Tuning an antibody against a STAS domain protein

The target is a STAS domain-containing protein from Actinomycetes.

Target sequence: MSLTWTTPQPGVARVHVAGDLDYDSADALTSGVDDRVRIGDLRELRVDCSDLAYCDSYGLSSLLMVRRRTASAGVPMHLDNRGPGLERLLRVTKTLDHLTGGTAGVREEQFDS

Starting antibody Fv, with heavy (HC) and light (LC) chains each numbered sequentially: VH: EVQLVESGGGLVQPGGSLRLSCAASGFTFDDYSVSWVRQAPGKGLEWVATIFLRNGKTYYLDSVKGRFTISRDSSKNTLYLQMNSLRAEDTAVYYCAPGKYVGMGYWGQGTLVTVSS VL: DIQMTQSPSSLSASVGDRVTITCKASQNIGYLLAWYQQKPGKAPKTLIYLAAFLYTGVPSRFSGSGSGTDFTLTISSLQPEDFATYFCLQDRPKPSTFGQGTKVEIK

Folding the sequences together gives this model.
């Protein structure tokens, strides 16, 4: 798995995720996001899933951790260019709305709605 | 319909060997993680081994490392647990538990292994 | 290795009671915590995965919460079919470790 970080505009971070997000690679994404949130100037995170070849429950756990980190910092998160495999994972696990439907970082009412 | 059947359990003397099978229907193991979990009579659950079929990496409980080996027959959609040098403490019901979207998401009915003289 | 400590080891409750079971990890495990139900002589059944998400077919009276080290399984209104033993599982890093179990019995 490889991560490529870009800044398409001030305050926006884009991370291109290529390969497998899984048991071995899950920490790399979470750590990279945590580093960017710590800087304190991040206003939006874009996760580009166009070359994400595989994601399992361990990869999903890292996406949930990223969602938690960005929500705590008031930073909206987007999962761009999701392929059919990732879409199915998010639908079967019922995490799609949580990861894409709520406005991360503006106001998060609670986890249970 | 998804089904998962463990087999190959039985009575064996200490130092003996058994090969457990985990056969799946209604889905294929490709890209799954598959774990073996055991439960001694009247005891809790103990993880034994995992294979990540996407990359072939395997992990084993320290006490079974070098004695137990996970293998696959992709032509039959079946995983095996080869158990060598069996000990009395290996006596348990053995479950096969695949997971892709959920770690250990689905569990078979288990197969009993009894190691005694 | 990560130790998972469940509390309580057993409890007695009546139908309709709210039941809370906790699981504490010796290290931060993020969200990689699952809950299982097991009845005597039967295979475990998945209830909750990723700390909080209901597995398919599990009644909505079950819920999970927590992250990091402290996790909770709640049954909002206990039903007769809920008398069983419950296990938590930490699944990353390997070795995966189960809690010792919590037996929920009829009062």
């Amino acid at each position: 798995m490889s991560l490529t970080w870009t800044t398409p505009q001030p305050g926006v971070a884009r991370v291109h995720v290529a390969g497998d997000l899984d048991y071995d690679s899950a920490d790399a994404l979470t750590s990279g996001v945590d580093d960017r949130v710590r800087i304190g100037d991040l206003r939006e995170l874009r996760v580009d899933c166009s070359d994400l070849a595989y994601c399992d429950s361990y990869g999903l756990s890292s996406l949930l951790m990223v969602r938690r980190r960005t929500a705590s910092a008031g930073v909206p998160m987007h999962l761009d260019n999701r392929g059919p495999g990732l879409e199915r994972l998010l639908r079967v696990t019922k995490t799609l709305d949580h990861l894409t439907g709520g406005t991360a970082g503006v106001r998060e009412e609670q986890f249970d709605s | 319909e998804v089904q998962l059947v463990e087999s190959g359990g039985g009575l064996v003397q200490p130092g003996g060997s058994l090969r457990l099978s985990c056969a799946a229907s209604g889905f294929t193991f490709d890209d799954y993680s598959v774990s073996w979990v055991r439960q001694a009579p009247g005891k809790g659950l103990e993880w034994v081994a995992t294979i990540f079929l996407r990359n072939g990496k395997t992990y084993y409980l320290d006490s079974v490392k070098g004695r137990f080996t996970i293998s696959r027959d992709s032509s039959k959609n079946t995983l095996y647990l080869q158990m060598n040098s069996l000990r009395a403490e290996d006596t348990a019901v053995y479950y096969c538990a695949p997971g892709k979207y959920v770690g250990m998401g689905y569990w078979g009915q288990g197969t009993l292994v009894t190691v005694s003289s | 290795d990560i130790q998972m400590t469940q509390s309580p080891s057993s409890l007695s409750a009546s139908v309709g009671d709210r039941v809370t079971i906790t699981c504490k990890a010796s290290q931060n495990i993020g969200y990689l915590l699952a809950w299982y139900q097991q009845k005597p002589g039967k295979a475990p059944k998945t209830l909750i995965y990723l700390a909080a998400f209901l597995y398919t077919g599990v009644p909505s009276r079950f819920s999970g919460s927590g992250s990091g080290t402290d996790f909770t399984l709640t049954i909002s209104s206990l039903q007769p079919e809920d008398f069983a033993t419950y296990f938590c599982l930490q699944d990353r890093p390997k070795p995966s470790t189960f809690g010792q179990g919590t037996k929920v019995e009829i009062k």

All structures and binding changes here come from a computational model, not from measurement.

Round 1. What happens when HC Y59V (CDR-H2), HC K100N (CDR-H3) and LC R92M (CDR-L3) go in together? Prediction: The design ranks worse than the start, which remains the reference. HC V59 loses the tyrosine's contact with target Y23, and HC N100 drops a backbone hydrogen bond to target S57. LC R92 had a salt bridge to target D27 and a hydrogen bond to the Y23 backbone, whereas neutral methionine only grazes target Y58. The pose shifts, and the blame cannot be divided.

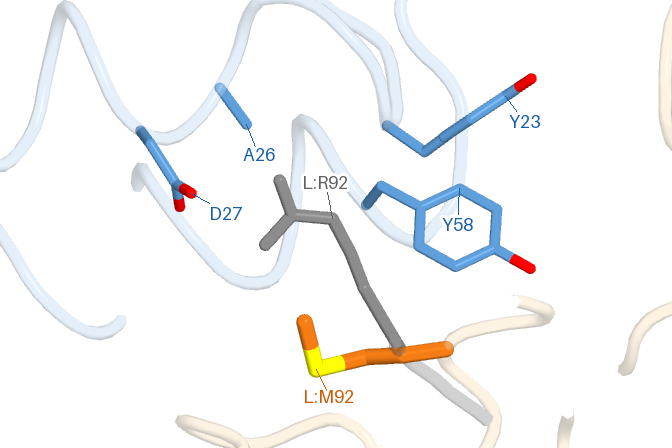
LC R92M near target Y23, D27 and Y58, with the old side chain gray, the new one orange and target residues blue. Here and below, any dashes link polar atoms that lie close in one sampled model; some don't hold up in repeat predictions, and the text doesn't count them.

Round 2. How does the design fare with HC D31I (CDR-H1), HC R54L (CDR-H2) and HC Y101L (CDR-H3)? Prediction: The modelled interface deteriorates sharply. HC I31 gives up a backbone hydrogen bond to target Y54. HC L54 still touches that tyrosine but cannot keep arginine's salt bridge to target D20. HC L101 trades target L89 and V92 for T93, and the binder moves. Lost polar anchors are a plausible cause.

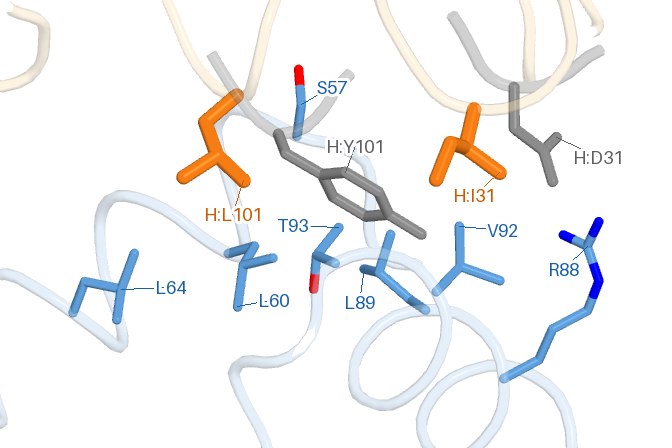
HC Y101L and D31I, with the old binder overlaid on the new pose and target S57, L89, V92 and T93 shown.

Round 3. What does LC A52L do in CDR-L2? Prediction: It ranks better and becomes the reference. Alanine lay against target F111, while leucine only brushes target H98. The benefit may be indirect: LC Y31 gains a backbone hydrogen bond to target S61, LC F53 reaches target K94, and HC Y101 reaches target T93.

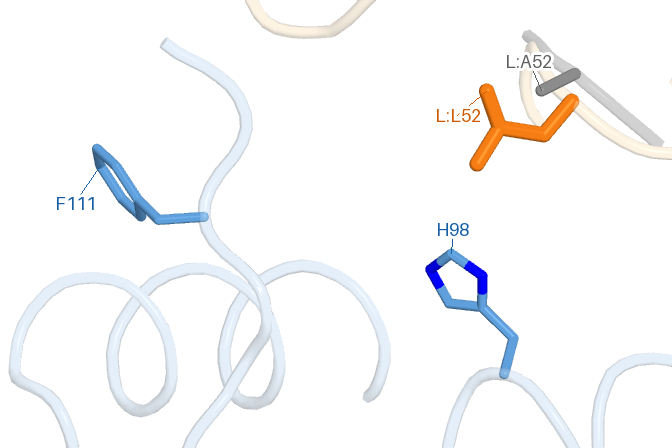
LC A52L with target H98 and F111.

Round 4. And LC G30L, in CDR-L1? Prediction: This mutation is predicted to destabilize the complex and is dropped. Glycine hardly reached target M65, and leucine now rests against it, so the contacts do not explain the decline.

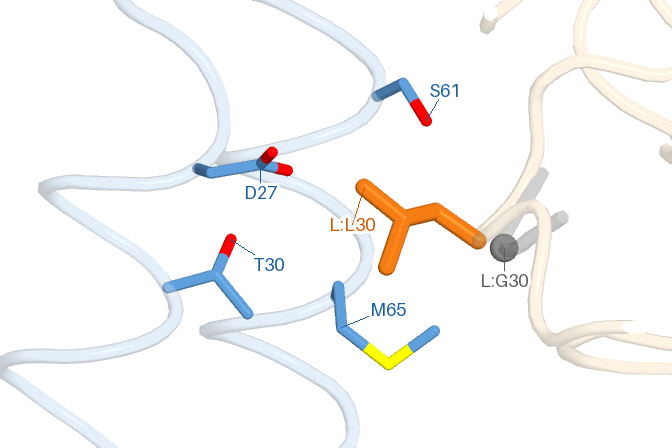
LC G30L near target S61 and M65.

Round 5. What comes of pairing HC Y59V with LC L32W in CDR-L1? Prediction: The result is expected to be a much weaker binder. HC V59 again loses target Y23. Tryptophan extends leucine's contacts with target Y58 and S61 to S57 and M65, but neighboring LC Y31 loses its hydrogen bond to S61. The large ring may crowd this helix, though neither mutation is isolated.

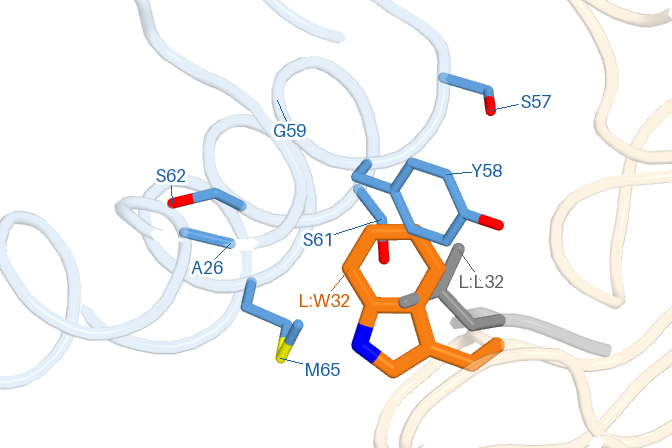
LC L32W beside target S57, Y58, S61 and M65.

Round 6. How about HC D31Q with HC Y101A? Prediction: The modelled interface improves, and both enter the reference. HC Q31 keeps the backbone hydrogen bond to target Y54 while shedding a negative charge, and adjacent HC Y32 gains contact with target D56. Removing a charge near that aspartate could help. Alanine only skims target L89, V92 and T93, where tyrosine sat firmly, so the ring appears dispensable. Either mutation could be behind the gain.

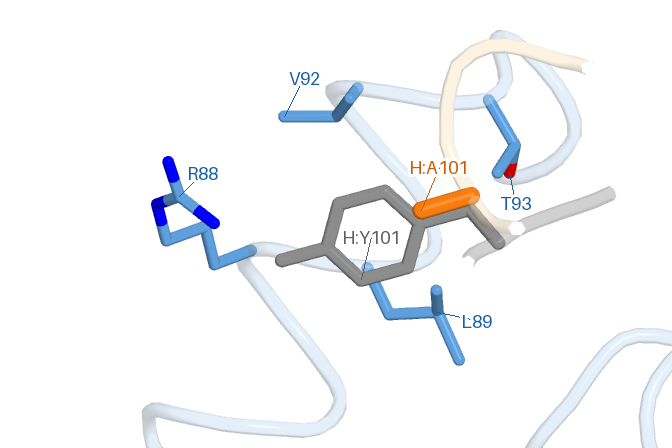
HC Y101A facing target L89, V92 and T93.

Round 7. What is the effect of HC F52I in CDR-H2? Prediction: It ranks worse. Phenylalanine nestled against target Y23 and Y58, and the shorter, branched isoleucine holds neither. Hydrogen bonds from LC D91 to Y58 and from the LC K94 backbone to Y23 also vanish, suggesting that the ring steadies this aromatic cluster for both chains.

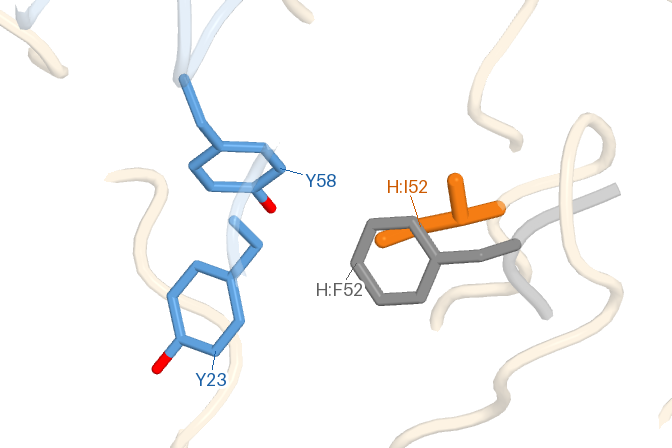
HC F52I with target Y23 and Y58.

Round 8. What if the charge is reversed with HC R54D? Prediction: The complex is predicted to be strongly destabilized. Contact with target Y54 survives, but the salt bridge to target D20 is gone and the new carboxylate lies close to target D22. Repulsion has probably replaced attraction. Leucine also lost this bridge in round 2, consistent with an acidic patch that prefers a positive partner.

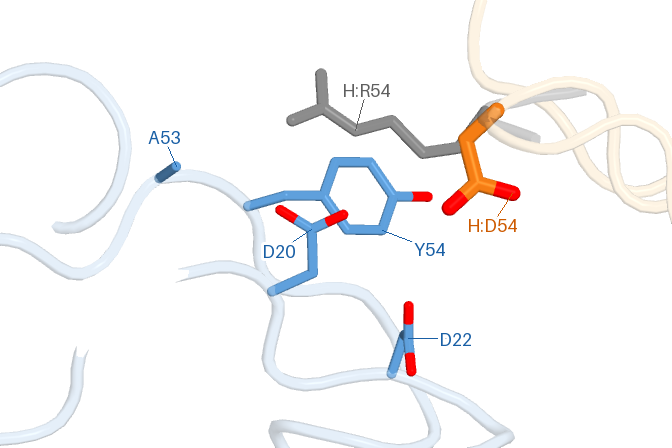
HC R54D near target D20, D22 and Y54.

Round 9. Where do HC F29L (CDR-H1) and HC K100D lead? Prediction: The ranking is essentially unchanged, so the reference stands. Neither original residue has a lasting target contact in the current reference. HC L29 adds none, and HC D100 merely grazes target S57. The backbone hydrogen bond to target Y54 passes from HC Q31 to HC Y32, apparently an even trade.

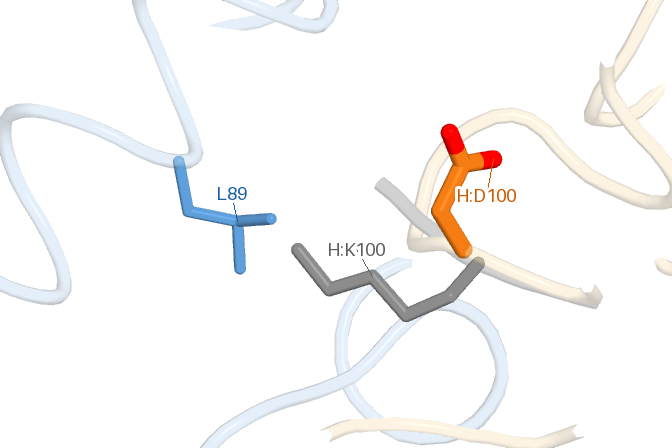
HC K100D with target L89.

Round 10. What follows from LC Y31N (CDR-L1), LC Y49P (framework) and LC L50F (CDR-L2)? Prediction: The design ranks far worse. LC N31 hydrogen-bonds to target S61 and still touches M65, but loses the tyrosine's contact with L64. Proline has no hydroxyl to replace the bond from LC Y49 to the target T93 backbone. LC F50 meets the same target residues as leucine: S57, L60, S61 and L64. The pose shifts, perhaps reflecting the loss of both tyrosines, although the bulkier phenylalanine could contribute.

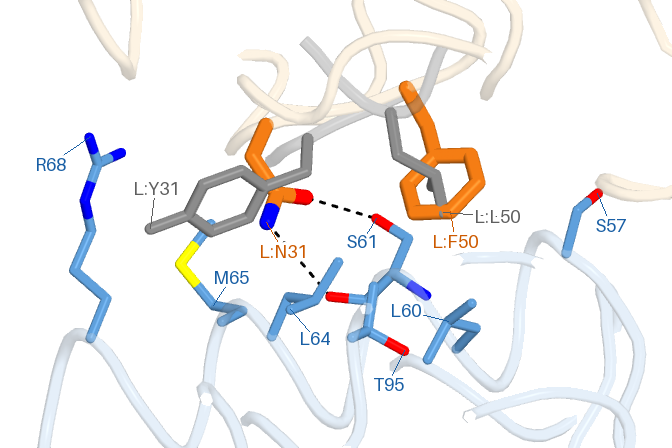
LC L50F and Y31N along target S57, L60, S61, L64 and M65.

Round 11. How do HC Y32K (CDR-H1) and LC R92G perform together? Prediction: A weaker binder is expected. HC Y32 leaned on target Y54 and D56, while lysine only brushes that loop and forms no salt bridge with the aspartate. Glycine removes the bridge from LC R92 to target D27, and LC D91 loses its hydrogen bond to target Y58. Any of these losses could matter.

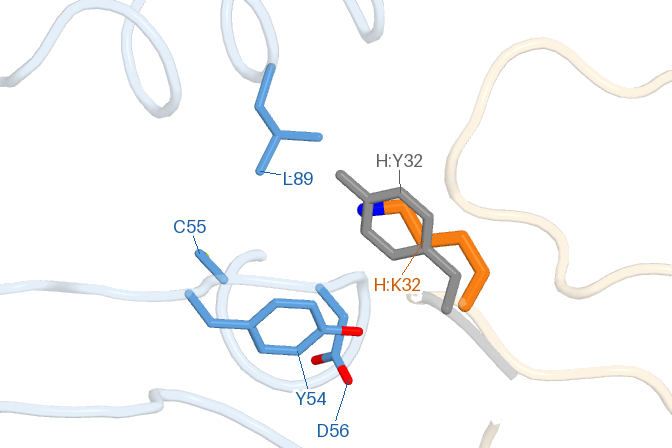
HC Y32K near target Y54, C55, D56 and L89.

Round 12. What does LC G30N do? Prediction: It ranks about level with the reference and is not kept. Asparagine settles against target M65, which glycine only approached. Leucine made that contact too and ranked worse, so touching M65 from here seems to earn little in itself.

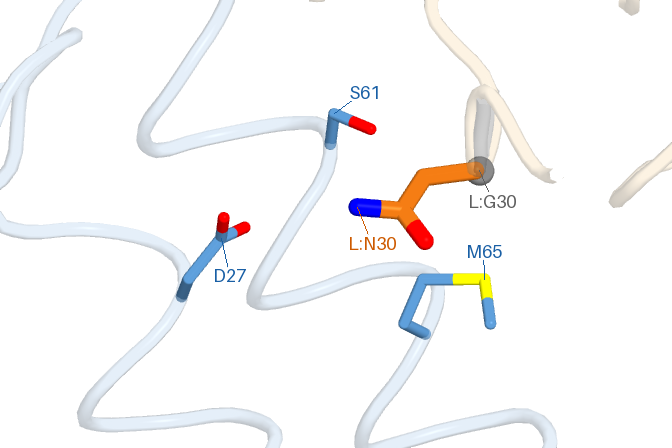
LC G30N near target D27, S61 and M65.

Round 13. What if LC G30N is combined with LC L32N and, in CDR-L3, LC P93R? Prediction: The trio is predicted to stabilize the complex and becomes the reference. LC N30 again meets target M65. LC N32 exchanges leucine's nonpolar contacts with target S57, Y58 and S61 for a hydrogen bond to S61. Proline scarcely reached target Y23, whereas LC R93 forms a salt bridge with D27. LC Y31 also picks up target R68. Since G30N alone was neutral, the new polar pairings are the likelier source of the gain, though they are not tested separately.

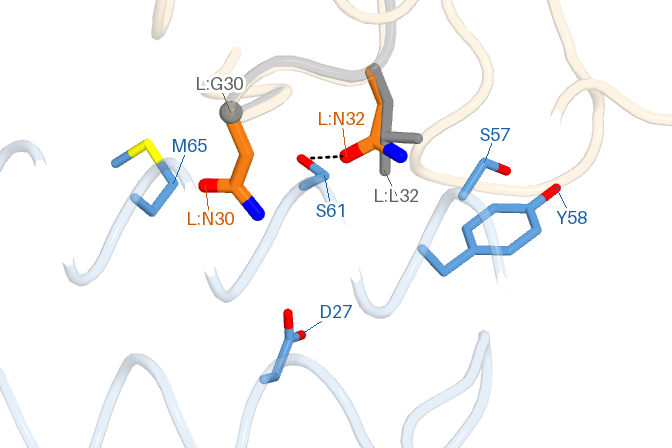
LC L32N and G30N with target D27, S57, Y58, S61 and M65.

Round 14. How does LC R92Y compare? Prediction: The modelled interface holds steady, and arginine stays. Tyrosine replaces the salt bridge to target D27 with a hydrogen bond and close contact. Methionine and glycine, both in designs that ranked worse, offered D27 no such bond. A hydrogen-bond donor may suffice here, at least with LC R93 supplying a charge next door.

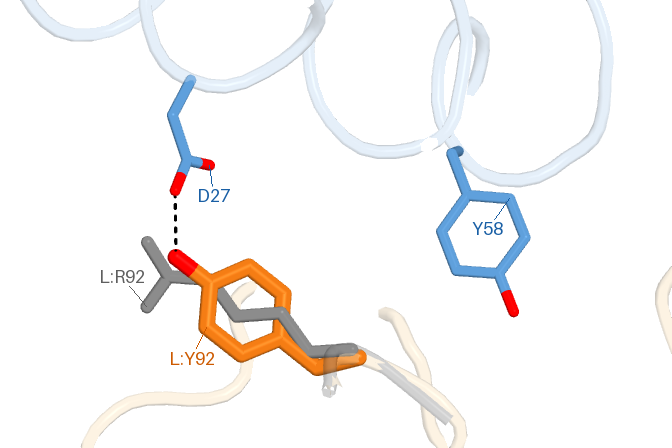
LC R92Y with target D27 and Y58.

Round 15. What results from HC Y32L with LC N32Y? Prediction: The design ranks much worse. HC L32 loses target Y54 and D56. LC Y32 abandons target S61 to hydrogen-bond with D27, and the pose shifts, costing the backbone bonds from HC Q31 to Y54 and from LC Y31 to S61. As with tryptophan in round 5, a large ring at LC 32 may fit poorly, but both came with another mutation.

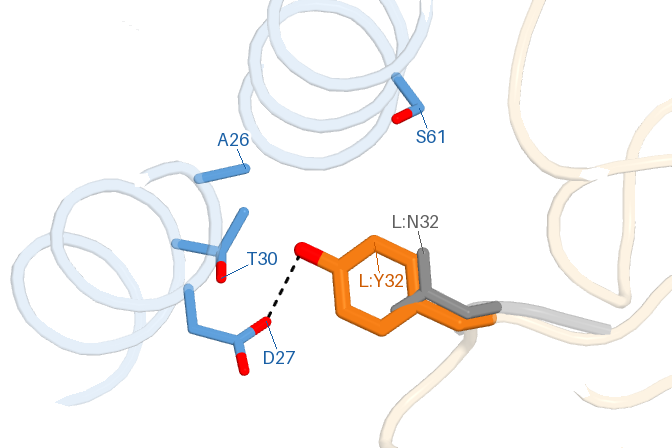
LC N32Y near target D27 and S61, with the old binder overlaid on the new pose.

The best design is the one from round 13, carrying HC D31Q and Y101A plus LC G30N, L32N, A52L and P93R. It ranks far better than the start, and its interface is predicted with confidence.

Final sequence: VH: EVQLVESGGGLVQPGGSLRLSCAASGFTFDQYSVSWVRQAPGKGLEWVATIFLRNGKTYYLDSVKGRFTISRDSSKNTLYLQMNSLRAEDTAVYYCAPGKAVGMGYWGQGTLVTVSS VL: DIQMTQSPSSLSASVGDRVTITCKASQNINYNLAWYQQKPGKAPKTLIYLALFLYTGVPSRFSGSGSGTDFTLTISSLQPEDFATYFCLQDRRKPSTFGQGTKVEIK

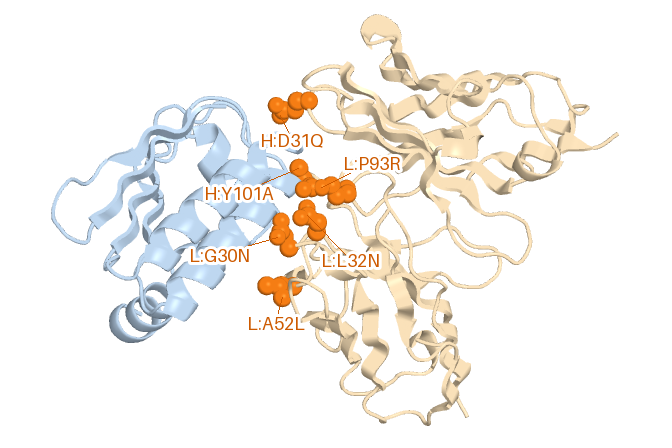
The final complex, with the target pale blue, the binder pale orange and the side chains that differ from the start as orange spheres.

So what does this target want? The predictions favor positive side chains facing its acidic residues: HC R54 at target D20, HC K57 at D24, and LC R92 and R93 at D27, with tyrosine an acceptable alternative at LC 92. They also favor rings against the target's tyrosines. HC F52 at Y23 and Y58 is the clearest case, while support for HC Y59 at Y23 and HC Y32 at Y54 comes from combined mutations. LC D91 and K94 add hydrogen bonds to Y58.

Along the target helix from S57 to R68, the favored design uses LC Y31 and L50 for nonpolar contact and a compact, polar LC N32 to bond with S61. Nearby, LC Y49 and F53 hold the stretch from target T93 to H98. Leucine is preferred to alanine at LC 52, and glutamine at HC 31 works alongside a small residue at HC 101.

The predictions argue against a negative charge at HC 54, isoleucine at HC 52, leucine at LC 30 and, less certainly, large rings at LC 32. On this surface, matching charges and preserving the aromatic contacts look more useful than simply adding bulk.